# Nanobody edits against a Cytophagales plasmid stabilization protein

The target is a plasmid stabilization protein from Cytophagales.

Target sequence: MRLEIRYSPRARQEEIALLEYIVENFGVQKAKEIYSRIEKVLGLIAENPDMFKASKRKKGLRKCVFSEQTSIYYRVNASFIEVISFRPNKKNPNHFNI

Starting nanobody, numbered sequentially along the chain: QVQLQESGGGLVQAGGSLRLSCAASEHSSGINTVGWFRQAPGKEREFVAAIILLIGMTYYADSVKGRFTISRDNAKRTQYLQMSSLKPEDTAVYYCAASRGLFPSRSPETYDYWGQGTQVTVSS

Folding the sequences together gives this model.
Amino acid sequence: MRLEIRYSPRARQEEIALLEYIVENFGVQKAKEIYSRIEKVLGLIAENPDMFKASKRKKGLRKCVFSEQTSIYYRVNASFIEVISFRPNKKNPNHFNI
Amino acid sequence: QVQLQESGGGLVQAGGSLRLSCAASEHSSGINTVGWFRQAPGKEREFVAAIILLIGMTYYADSVKGRFTISRDNAKRTQYLQMSSLKPEDTAVYYCAASRGLFPSRSPETYDYWGQGTQVTVSS
């Protein structure tokens, strides 16, 4: 069963900031590649909501390590998946693995 | 307070072309995705095309690929849908839409602002 994806306001802003950063530092073509990869990963999560473990301590928050530089955080609700944030990993974003 | 206004709809014979336009109000800052949807009588509203403004990436429904082209004039805050090789199945009310987000570009839930719609009728 495939669930609908919905972004929190924070996730919208963080995805925009990520792509703006990539455009500025690595160019539009790389930004298109990253956007397509995000789209693909979120599609897999929509089809397999439980593929990443839920945290009991963080109210069911799930973490998808999207790349060495970025993780996607989400929760599964009864009718949809809520994308909570796109966060840089502990490493500096300038070390993006292109 | 973003207001969207479609124009360019009408009646056209099968095989013909139309160009739809959608203008946004002066308060359209923060728009990152624009798109077109359509709804035929008795059907659900369906995705037609979208463009991600920051990166220029475009998406099309399979049923319109190769026949429709979305474009954007950022200076005029206007998006366009060039429709060619029109079929009776393309008959619908066409809606422009705009979002402050980027994804999912095909989902109507992503779009924050909608126009009132313009009728396109393709006669056989």
């Amino acid at each position: 069963m495939r669930l609908e994806i919905r972004y929190s306001p924070r996730a919208r802003q963080e995805e925009i900031a990520l792509l703006e950063y990539i455009v500025e530092n690595f160019g539009v073509q790389k930004a298109k590649e990253i956007y397509s990869r995000i789209e693909k990963v979120l599609g897999l999560i929509a089809e397999n909501p439980d593929m990443f473990k839920a945290s009991k301590r963080k109210k069911g928050l799930r973490k998808c390590v999207f790349s060495e530089q970025t993780s996607i955080y989400y929760r599964v609700n009864a009718s949809f998946i809520e994308v909570i944030s796109f966060r840089p990993n502990k490493k500096n974003p300038n070390h993006f693995n292109i | 307070q973003v207001q969207l206004q479609e124009s360019g709809g009408g009646l056209v014979q099968a095989g013909g072309s139309l160009r739809l336009s959608c203008a946004a109000s002066e308060h359209s800052s923060g728009i990152n995705t624009v798109g077109w949807f359509r709804q035929a009588p008795g059907k659900e509203r369906e995705f037609v095309a979208a463009i991600i403004l920051l990166i220029g990436m475009t998406y099309y429904a399979d049923s319109v690929k190769g026949r429709f082209t979305i474009s954007r004039d950022n200076a005029k805050r206007t998006q366009y849908l060039q429709m060619s090789s029109l079929k009776p199945e393309d008959t619908a009310v066409y809606y422009c839409a705009a979002s402050r987000g980027l994804f999912p570009s095909r989902s109507p839930e992503t779009y924050d602002y909608w126009g009132q719609g313009t009728q396109v009728t393709v006669s056989s």

All structures and binding outcomes here are computed predictions, not measurements.

## Gly101Tyr + Phe103Met + Pro104Met

In the binder's CDR3, Phe103 lies against target Ile5, Tyr7 and Glu39, while Gly101 and Pro104 graze target Arg12 and Ile5, respectively. Predicted affinity falls, and the starting design remains the incumbent.

Tyr101 meets target Arg12, Met104 contacts target Tyr7, Tyr35 and Glu39, and Met103 takes over binder Leu102's backbone hydrogen bond to target Tyr35. Binder Asp112 loses its salt bridge to Arg12. The loop appears to shift, at the expense of aromatic packing and an ion pair.

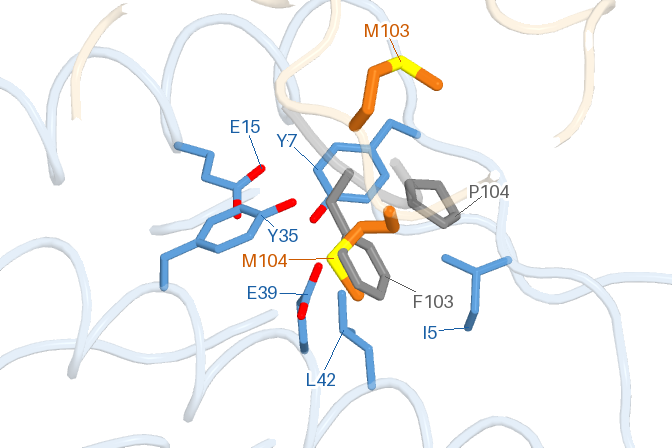
Phe103Met and Pro104Met near target Ile5, Tyr7, Tyr35 and Glu39, with old side chains gray, new ones orange and target residues blue. Dashes in these pictures mark polar contacts in a single prediction; the text counts only contacts that most of the models share.

## Ile55Gln + Leu102Tyr

Binder Ile55, in CDR2, rests on target Lys32 and Tyr35. Binder Leu102 contacts target Glu15, Ile16 and Leu19, besides its backbone bond to Tyr35. Predicted affinity drops sharply.

The mutant cannot be placed reliably on the target. Tyrosine may be too large for this site between helices, or glutamine too polar to replace isoleucine.

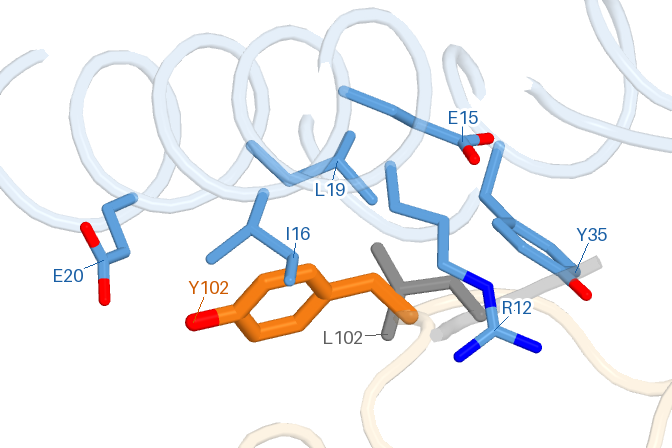
Leu102Tyr laid onto the incumbent's pose, near target Glu15, Ile16, Leu19 and Tyr35.

## Asn32Ser + Leu102Arg

Binder Asn32, in CDR1, touches target Ile16, which binder Leu102 also contacts. The pair brings a large decrease in predicted affinity.

No dependable binding pose emerges. A long, charged arginine plausibly suits target Ile16 and Leu19 poorly, even with Glu15 nearby, although the shortening at position 32 could contribute.

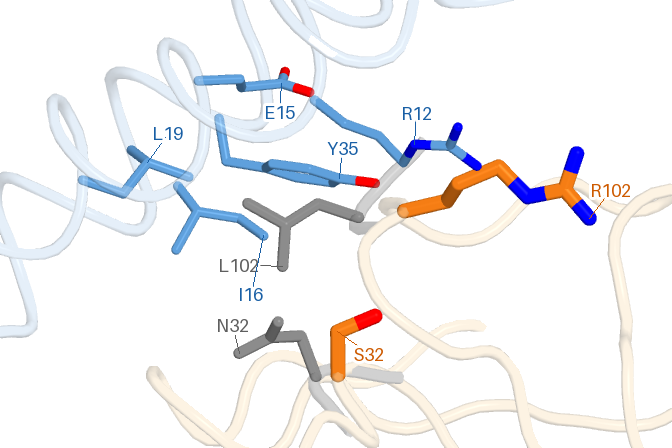
Leu102Arg and Asn32Ser near target Glu15, Ile16, Leu19 and Tyr35.

## Met57Arg + Ser105Tyr

Binder Met57, in CDR2, lies along target Lys32 and Tyr35, whereas Ser105, in CDR3, has no consistent partner. Predicted affinity falls steeply.

The modelled complex is too uncertain to assign contacts. Arginine would put positive charge beside target Lys32, and tyrosine might crowd CDR3.

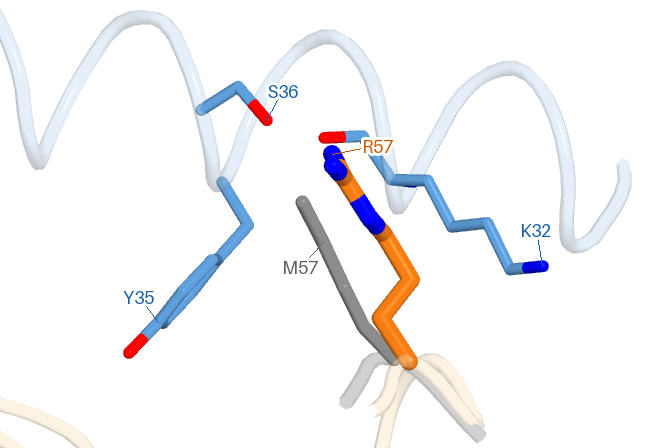
Met57Arg laid onto the incumbent's pose, beside target Lys32, Tyr35 and Ser36.

## Leu54Ile + Leu102Val

Binder Leu54, in CDR2, covers target Leu19, Glu20 and Val23, next to the helical patch occupied by Leu102. Predicted affinity rises, and both edits are carried forward in a new incumbent.

Ile54 now contacts target Ile16 and Glu20. Val102 sits against target Glu15, Ile16 and Tyr35 and keeps the backbone hydrogen bond. Compact, β-branched side chains may let the loops seat more closely, since binder Phe103 now also reaches target Tyr35 and Leu42. Neither edit can be credited alone.

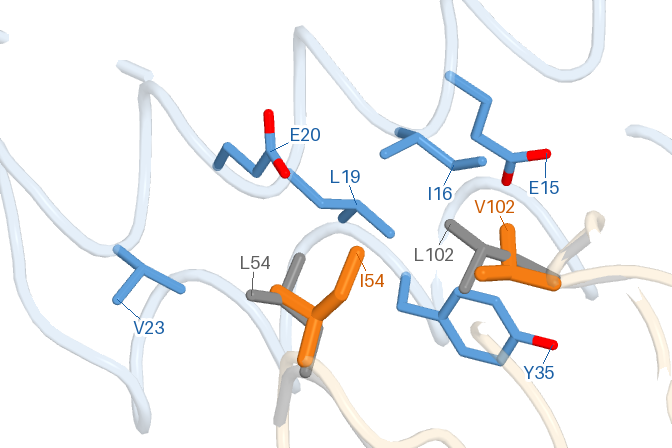
Leu102Val and Leu54Ile among target Glu15, Ile16, Leu19, Glu20, Val23 and Tyr35.

## Phe103Tyr + Pro104Ala

Binder Phe103 occupies a site formed by target Ile5, Tyr7, Tyr35, Glu39 and Leu42, and Pro104 brushes Ile5. Predicted affinity is essentially unchanged, so the incumbent stays.

Tyr103 retains only target Ile5 and Tyr7, but Ala104 makes a backbone hydrogen bond to target Tyr35. Binder Val102 trades its packing against Tyr35 for target Leu19, and Ile54 leaves target Ile16. Gains and losses seem to cancel.

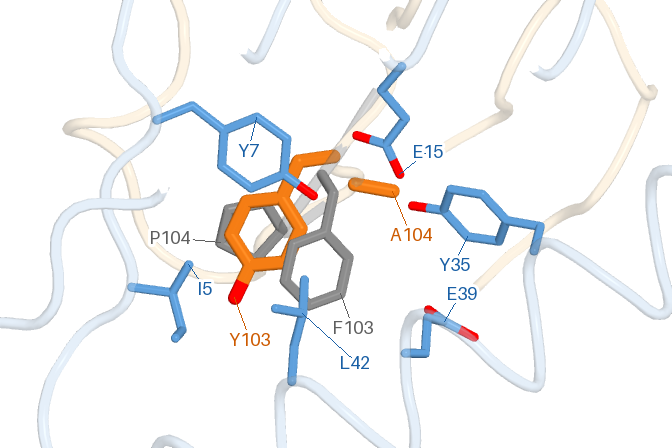
Phe103Tyr and Pro104Ala near target Ile5, Tyr7, Tyr35, Glu39 and Leu42.

## Ile55Leu + Ser99Gln + Phe103Trp

Binder Ile55 spans target Val28, Ala31, Lys32 and Tyr35. In CDR3, Ser99 only skims target Arg12, and Phe103 fills the site beside target Tyr7. Predicted affinity holds about level, and the edits are not kept.

Trp103 preserves the phenylalanine's contacts, suggesting room for a larger ring. Gln99 hydrogen-bonds to target Arg12, which may offset Leu55 keeping only target Ala31 and Tyr35 and binder Ile54 leaving target Ile16.

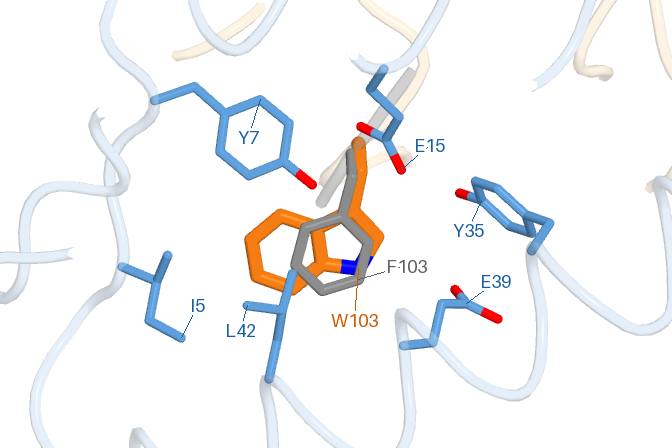
Phe103Trp amid target Ile5, Tyr7, Tyr35, Glu39 and Leu42.

## Gly101Arg + Glu109Met

Binder Gly101 lightly touches target Arg12 and Ile16, while Glu109, also in CDR3, sits near the like-charged target Glu4. Predicted affinity decreases greatly.

The mutant has no trustworthy pose. Removing the acid should ease repulsion, so suspicion falls on Arg101, which adds bulk and positive charge beside target Arg12 and removes glycine's flexibility.

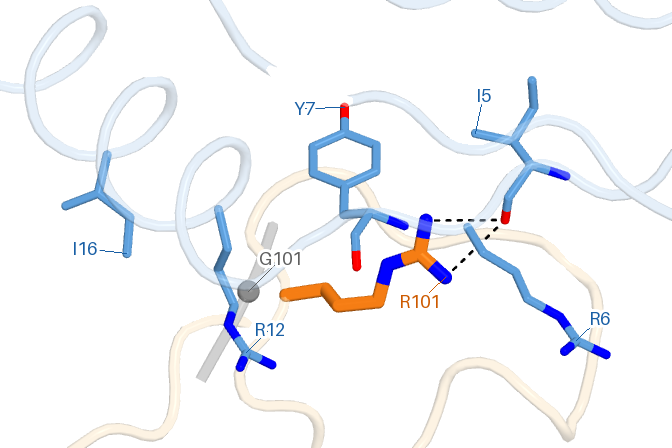
Gly101Arg near target Tyr7, Arg12 and Ile16.

## Asn32Leu + Ser105Asp

Binder Asn32 leans on target Ile16, and Ser105 makes glancing contact with target Tyr35. A large fall in predicted affinity follows.

Leu32 still touches Ile16, and Asp105 finds no stable partner. Elsewhere, binder Ile54 loses target Ile16, Phe103 loses target Ile5, and Thr110 loses its backbone hydrogen bond to target Arg12. The interface seems to loosen broadly, for reasons the contacts at the edited sites do not reveal.

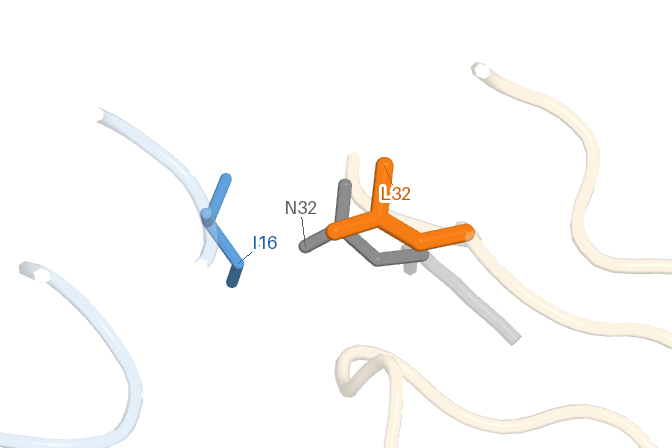
Asn32Leu beside target Ile16.

## Tyr59Phe + Ser99Gln + Ser105Asp

Binder Tyr59, in CDR2, lies against target Tyr35 and Glu39 and hydrogen-bonds to the latter. Ser99 and Ser105 sit at the fringes of target Arg12 and Tyr35, respectively. Predicted affinity decreases.

Lacking the hydroxyl, Phe59 keeps only target Tyr35. Gln99 makes no hydrogen bond this time, Asp105 approaches the like-charged target Glu4, and binder Ile54 loses its packing. Both the missing bond to Glu39 and the added repulsion are plausible costs.

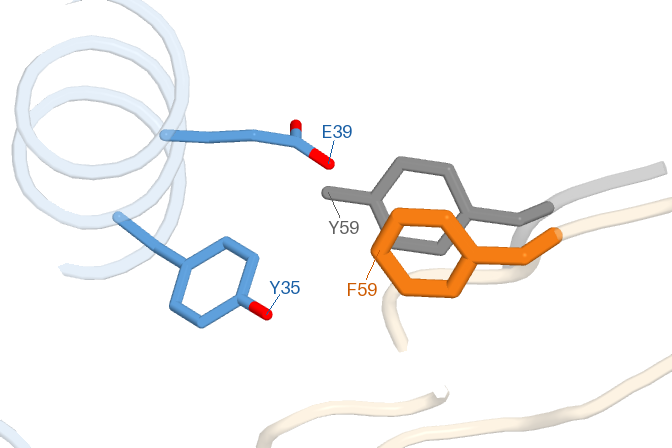
Tyr59Phe beside target Tyr35 and Glu39.

## Gly101Phe + Ser105Asp + Asp112Tyr

Binder Asp112 forms a salt bridge with target Arg12. Gly101 borders that arginine, and Ser105 borders target Tyr35. Predicted affinity falls far below the incumbent's.

No convincing complex is modelled. Tyrosine cannot make the salt bridge, phenylalanine may crowd position 101, and Asp105 again brings an acid toward target Glu4. Any of these could contribute.

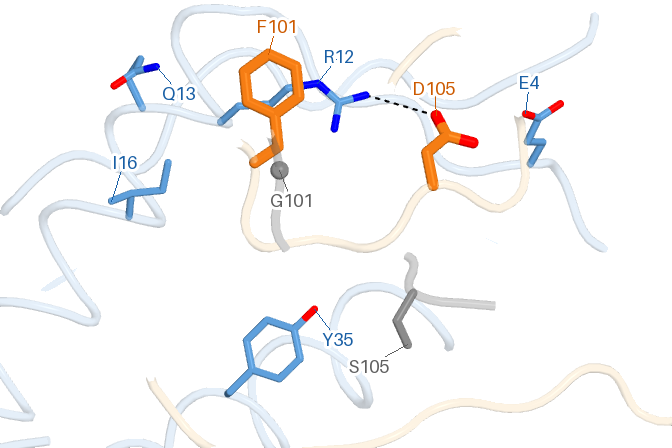
Gly101Phe and Ser105Asp near target Glu4, Arg12, Ile16 and Tyr35.

## Ile54Gln + Glu109Lys

Binder Ile54 rests on target Ile16 and Glu20, and Glu109 faces target Glu4. Here predicted affinity decreases sharply.

The binder's placement becomes uncertain. Lysine should complement Glu4, so the likelier cost is a polar amide replacing the hydrocarbon against target Ile16, though this is not tested separately.

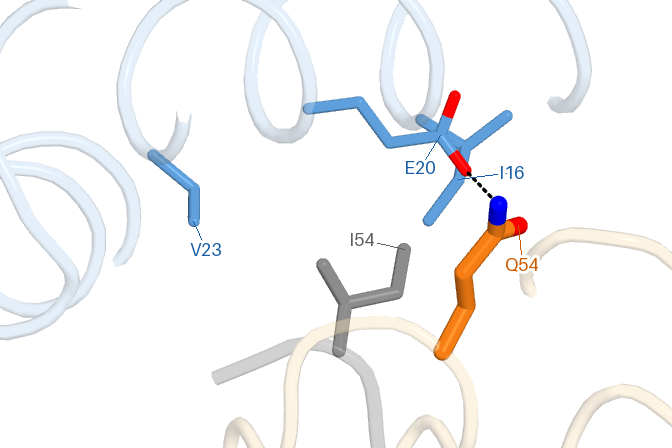
Ile54Gln near target Ile16, Glu20 and Val23.

## Met57Thr + Ser99Asp

Binder Met57 reaches across target Lys32 and Tyr35, while Ser99 scarcely meets target Arg12. The result is a steep fall in predicted affinity.

Asp99 gains a salt bridge to Arg12, but the shorter Thr57 only grazes target Lys32. Binder Tyr59 loses target Tyr35, and Ile54 loses target Ile16 and Glu20. The new ion pair apparently cannot make up for weakened CDR2 packing.

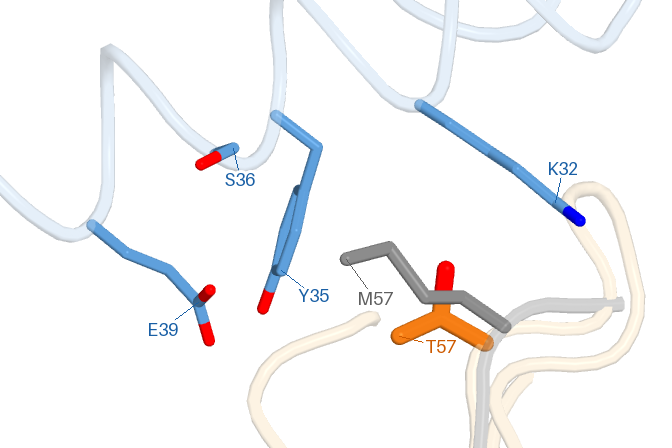
Met57Thr near target Lys32, Tyr35 and Glu39.

## Tyr59Asp + Arg100Pro + Gly101Arg

Binder Tyr59 engages target Tyr35 and Glu39, while Arg100 and Gly101 brush target Arg12 and Ile16. Predicted affinity drops by a wide margin.

The pose is unreliable. Aspartate would replace a hydrogen-bond donor with a charge that repels target Glu39, and the proline and arginine could distort CDR3.

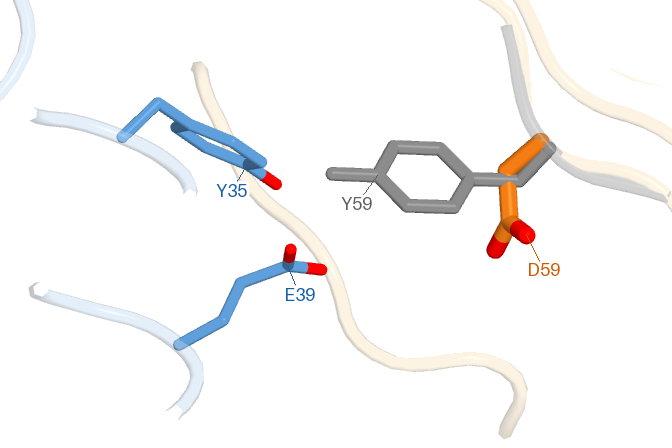
Tyr59Asp laid onto the incumbent's pose, beside target Tyr35 and Glu39.

## Phe103Trp + Ser105Pro

Binder Phe103 sits between the target's Ile5–Tyr7 strand and the helix bearing Tyr35, which binder Ser105 just reaches. Predicted affinity scarcely moves, and the incumbent is retained.

Trp103 and Pro105 reproduce the old contacts. The larger ring again seems to fit without adding anything, and proline appears compatible with this part of the loop.

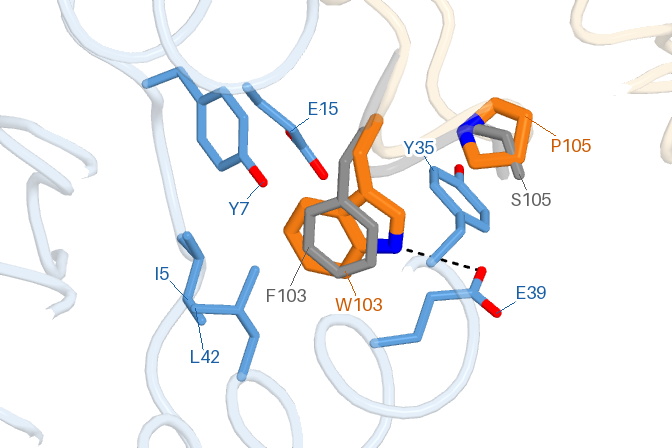
Phe103Trp and Ser105Pro near target Ile5, Tyr7, Tyr35, Glu39 and Leu42.

## Phe103Tyr + Glu109Arg + Thr110Ser

Binder Phe103 holds the site beside target Tyr7, Glu109 lies near target Glu4, and Thr110 hydrogen-bonds through its backbone to target Arg12. Predicted affinity increases, and this mutant becomes the incumbent with all three edits.

Tyr103 and Ser110 preserve their predecessors' contacts. Arg109 forms a salt bridge with target Glu4 and lies against target Arg6, despite their shared charge. Turning repulsion into attraction is the most visible explanation. However, the edit is not isolated, and Glu109Lys and Glu109Met, with different companions, accompanied large losses.

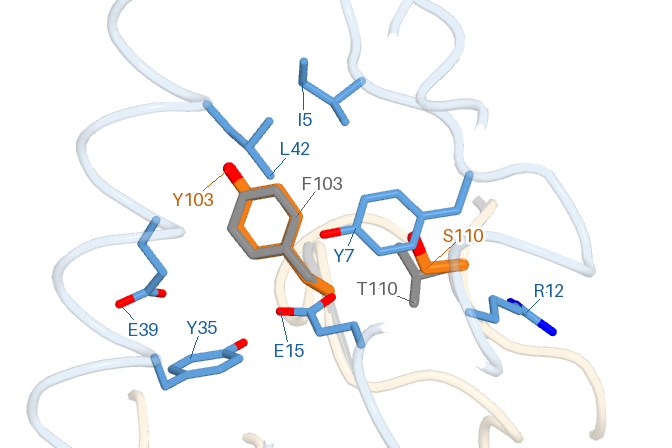
Phe103Tyr and Thr110Ser near target Ile5, Tyr7, Arg12, Tyr35 and Glu39.

## Asn32Lys + Gly56Glu + Ser105Pro

Binder Asn32 contacts target Ile16, while Gly56, in CDR2, and Ser105 have no lasting partners. Predicted affinity stays about the same, and the edits are not adopted.

Binder Lys32 keeps target Ile16 and adds a salt bridge to target Glu20. Glu56 skims target Val28 and Lys32, and Pro105 skims target Tyr35 and Glu39. Binder Ile54 gains target Leu19, but Ile55 loses target Lys32 and Tyr59 loses target Tyr35, perhaps cancelling the gains.

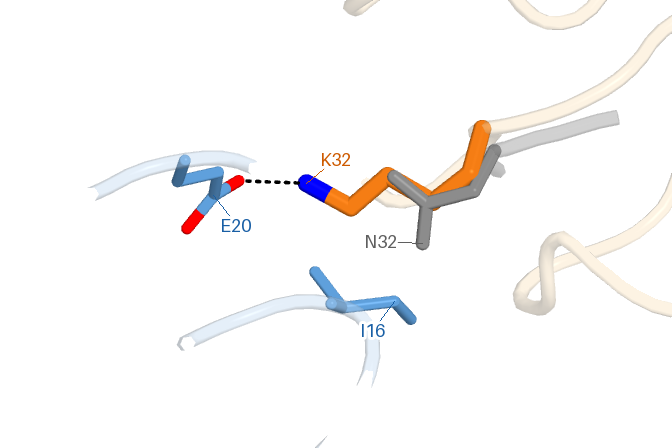
Asn32Lys beside target Ile16 and Glu20.

## The resulting design and what the target wants

The best design carries Leu54Ile + Leu102Val + Phe103Tyr + Glu109Arg + Thr110Ser. Its interface is modelled with confidence, and its predicted affinity is far above that of the start.

Final sequence: QVQLQESGGGLVQAGGSLRLSCAASEHSSGINTVGWFRQAPGKEREFVAAIILIIGMTYYADSVKGRFTISRDNAKRTQYLQMSSLKPEDTAVYYCAASRGVYPSRSPRSYDYWGQGTQVTVSS

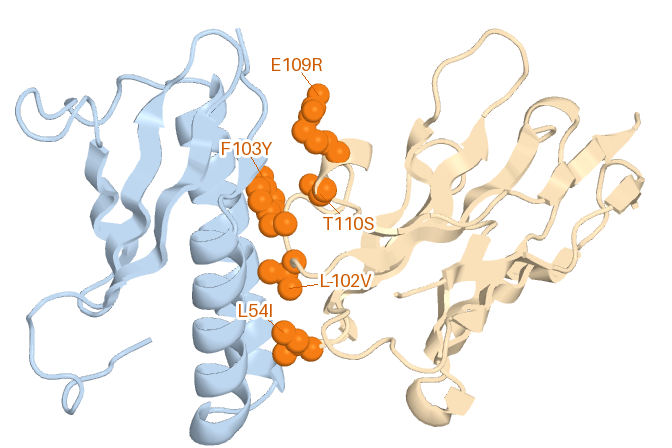
The final complex, with the target pale blue, the binder pale orange and side chains that differ from the start as orange spheres.

The predictions favor nonpolar packing around target Tyr35 and the helix bearing Ile16 and Leu19. Binder Ile52, Ile55, Met57 and Tyr59 gather around Tyr35, with position 57 apparently needing a long, uncharged side chain and position 59 a tyrosine to hydrogen-bond with target Glu39. Compact, branched hydrophobic residues suit binder positions 54 and 102, and the backbone at 102 bonds to Tyr35. Position 103 accepts phenylalanine, tyrosine or tryptophan against target Ile5, Tyr7 and Leu42.

At the polar edge, the predictions favor binder Arg109 opposite target Glu4, with Asp112 and the backbone at 110 holding target Arg12.

Although no edit was tested alone, the predictions argue against bulk at binder position 101, tyrosine or arginine at 102, aspartate at 59 or 105, glutamine at 54 or 55, and threonine or arginine at 57. Extra salt bridges bring no predicted gain in the mutants that also give up packing against target Tyr35.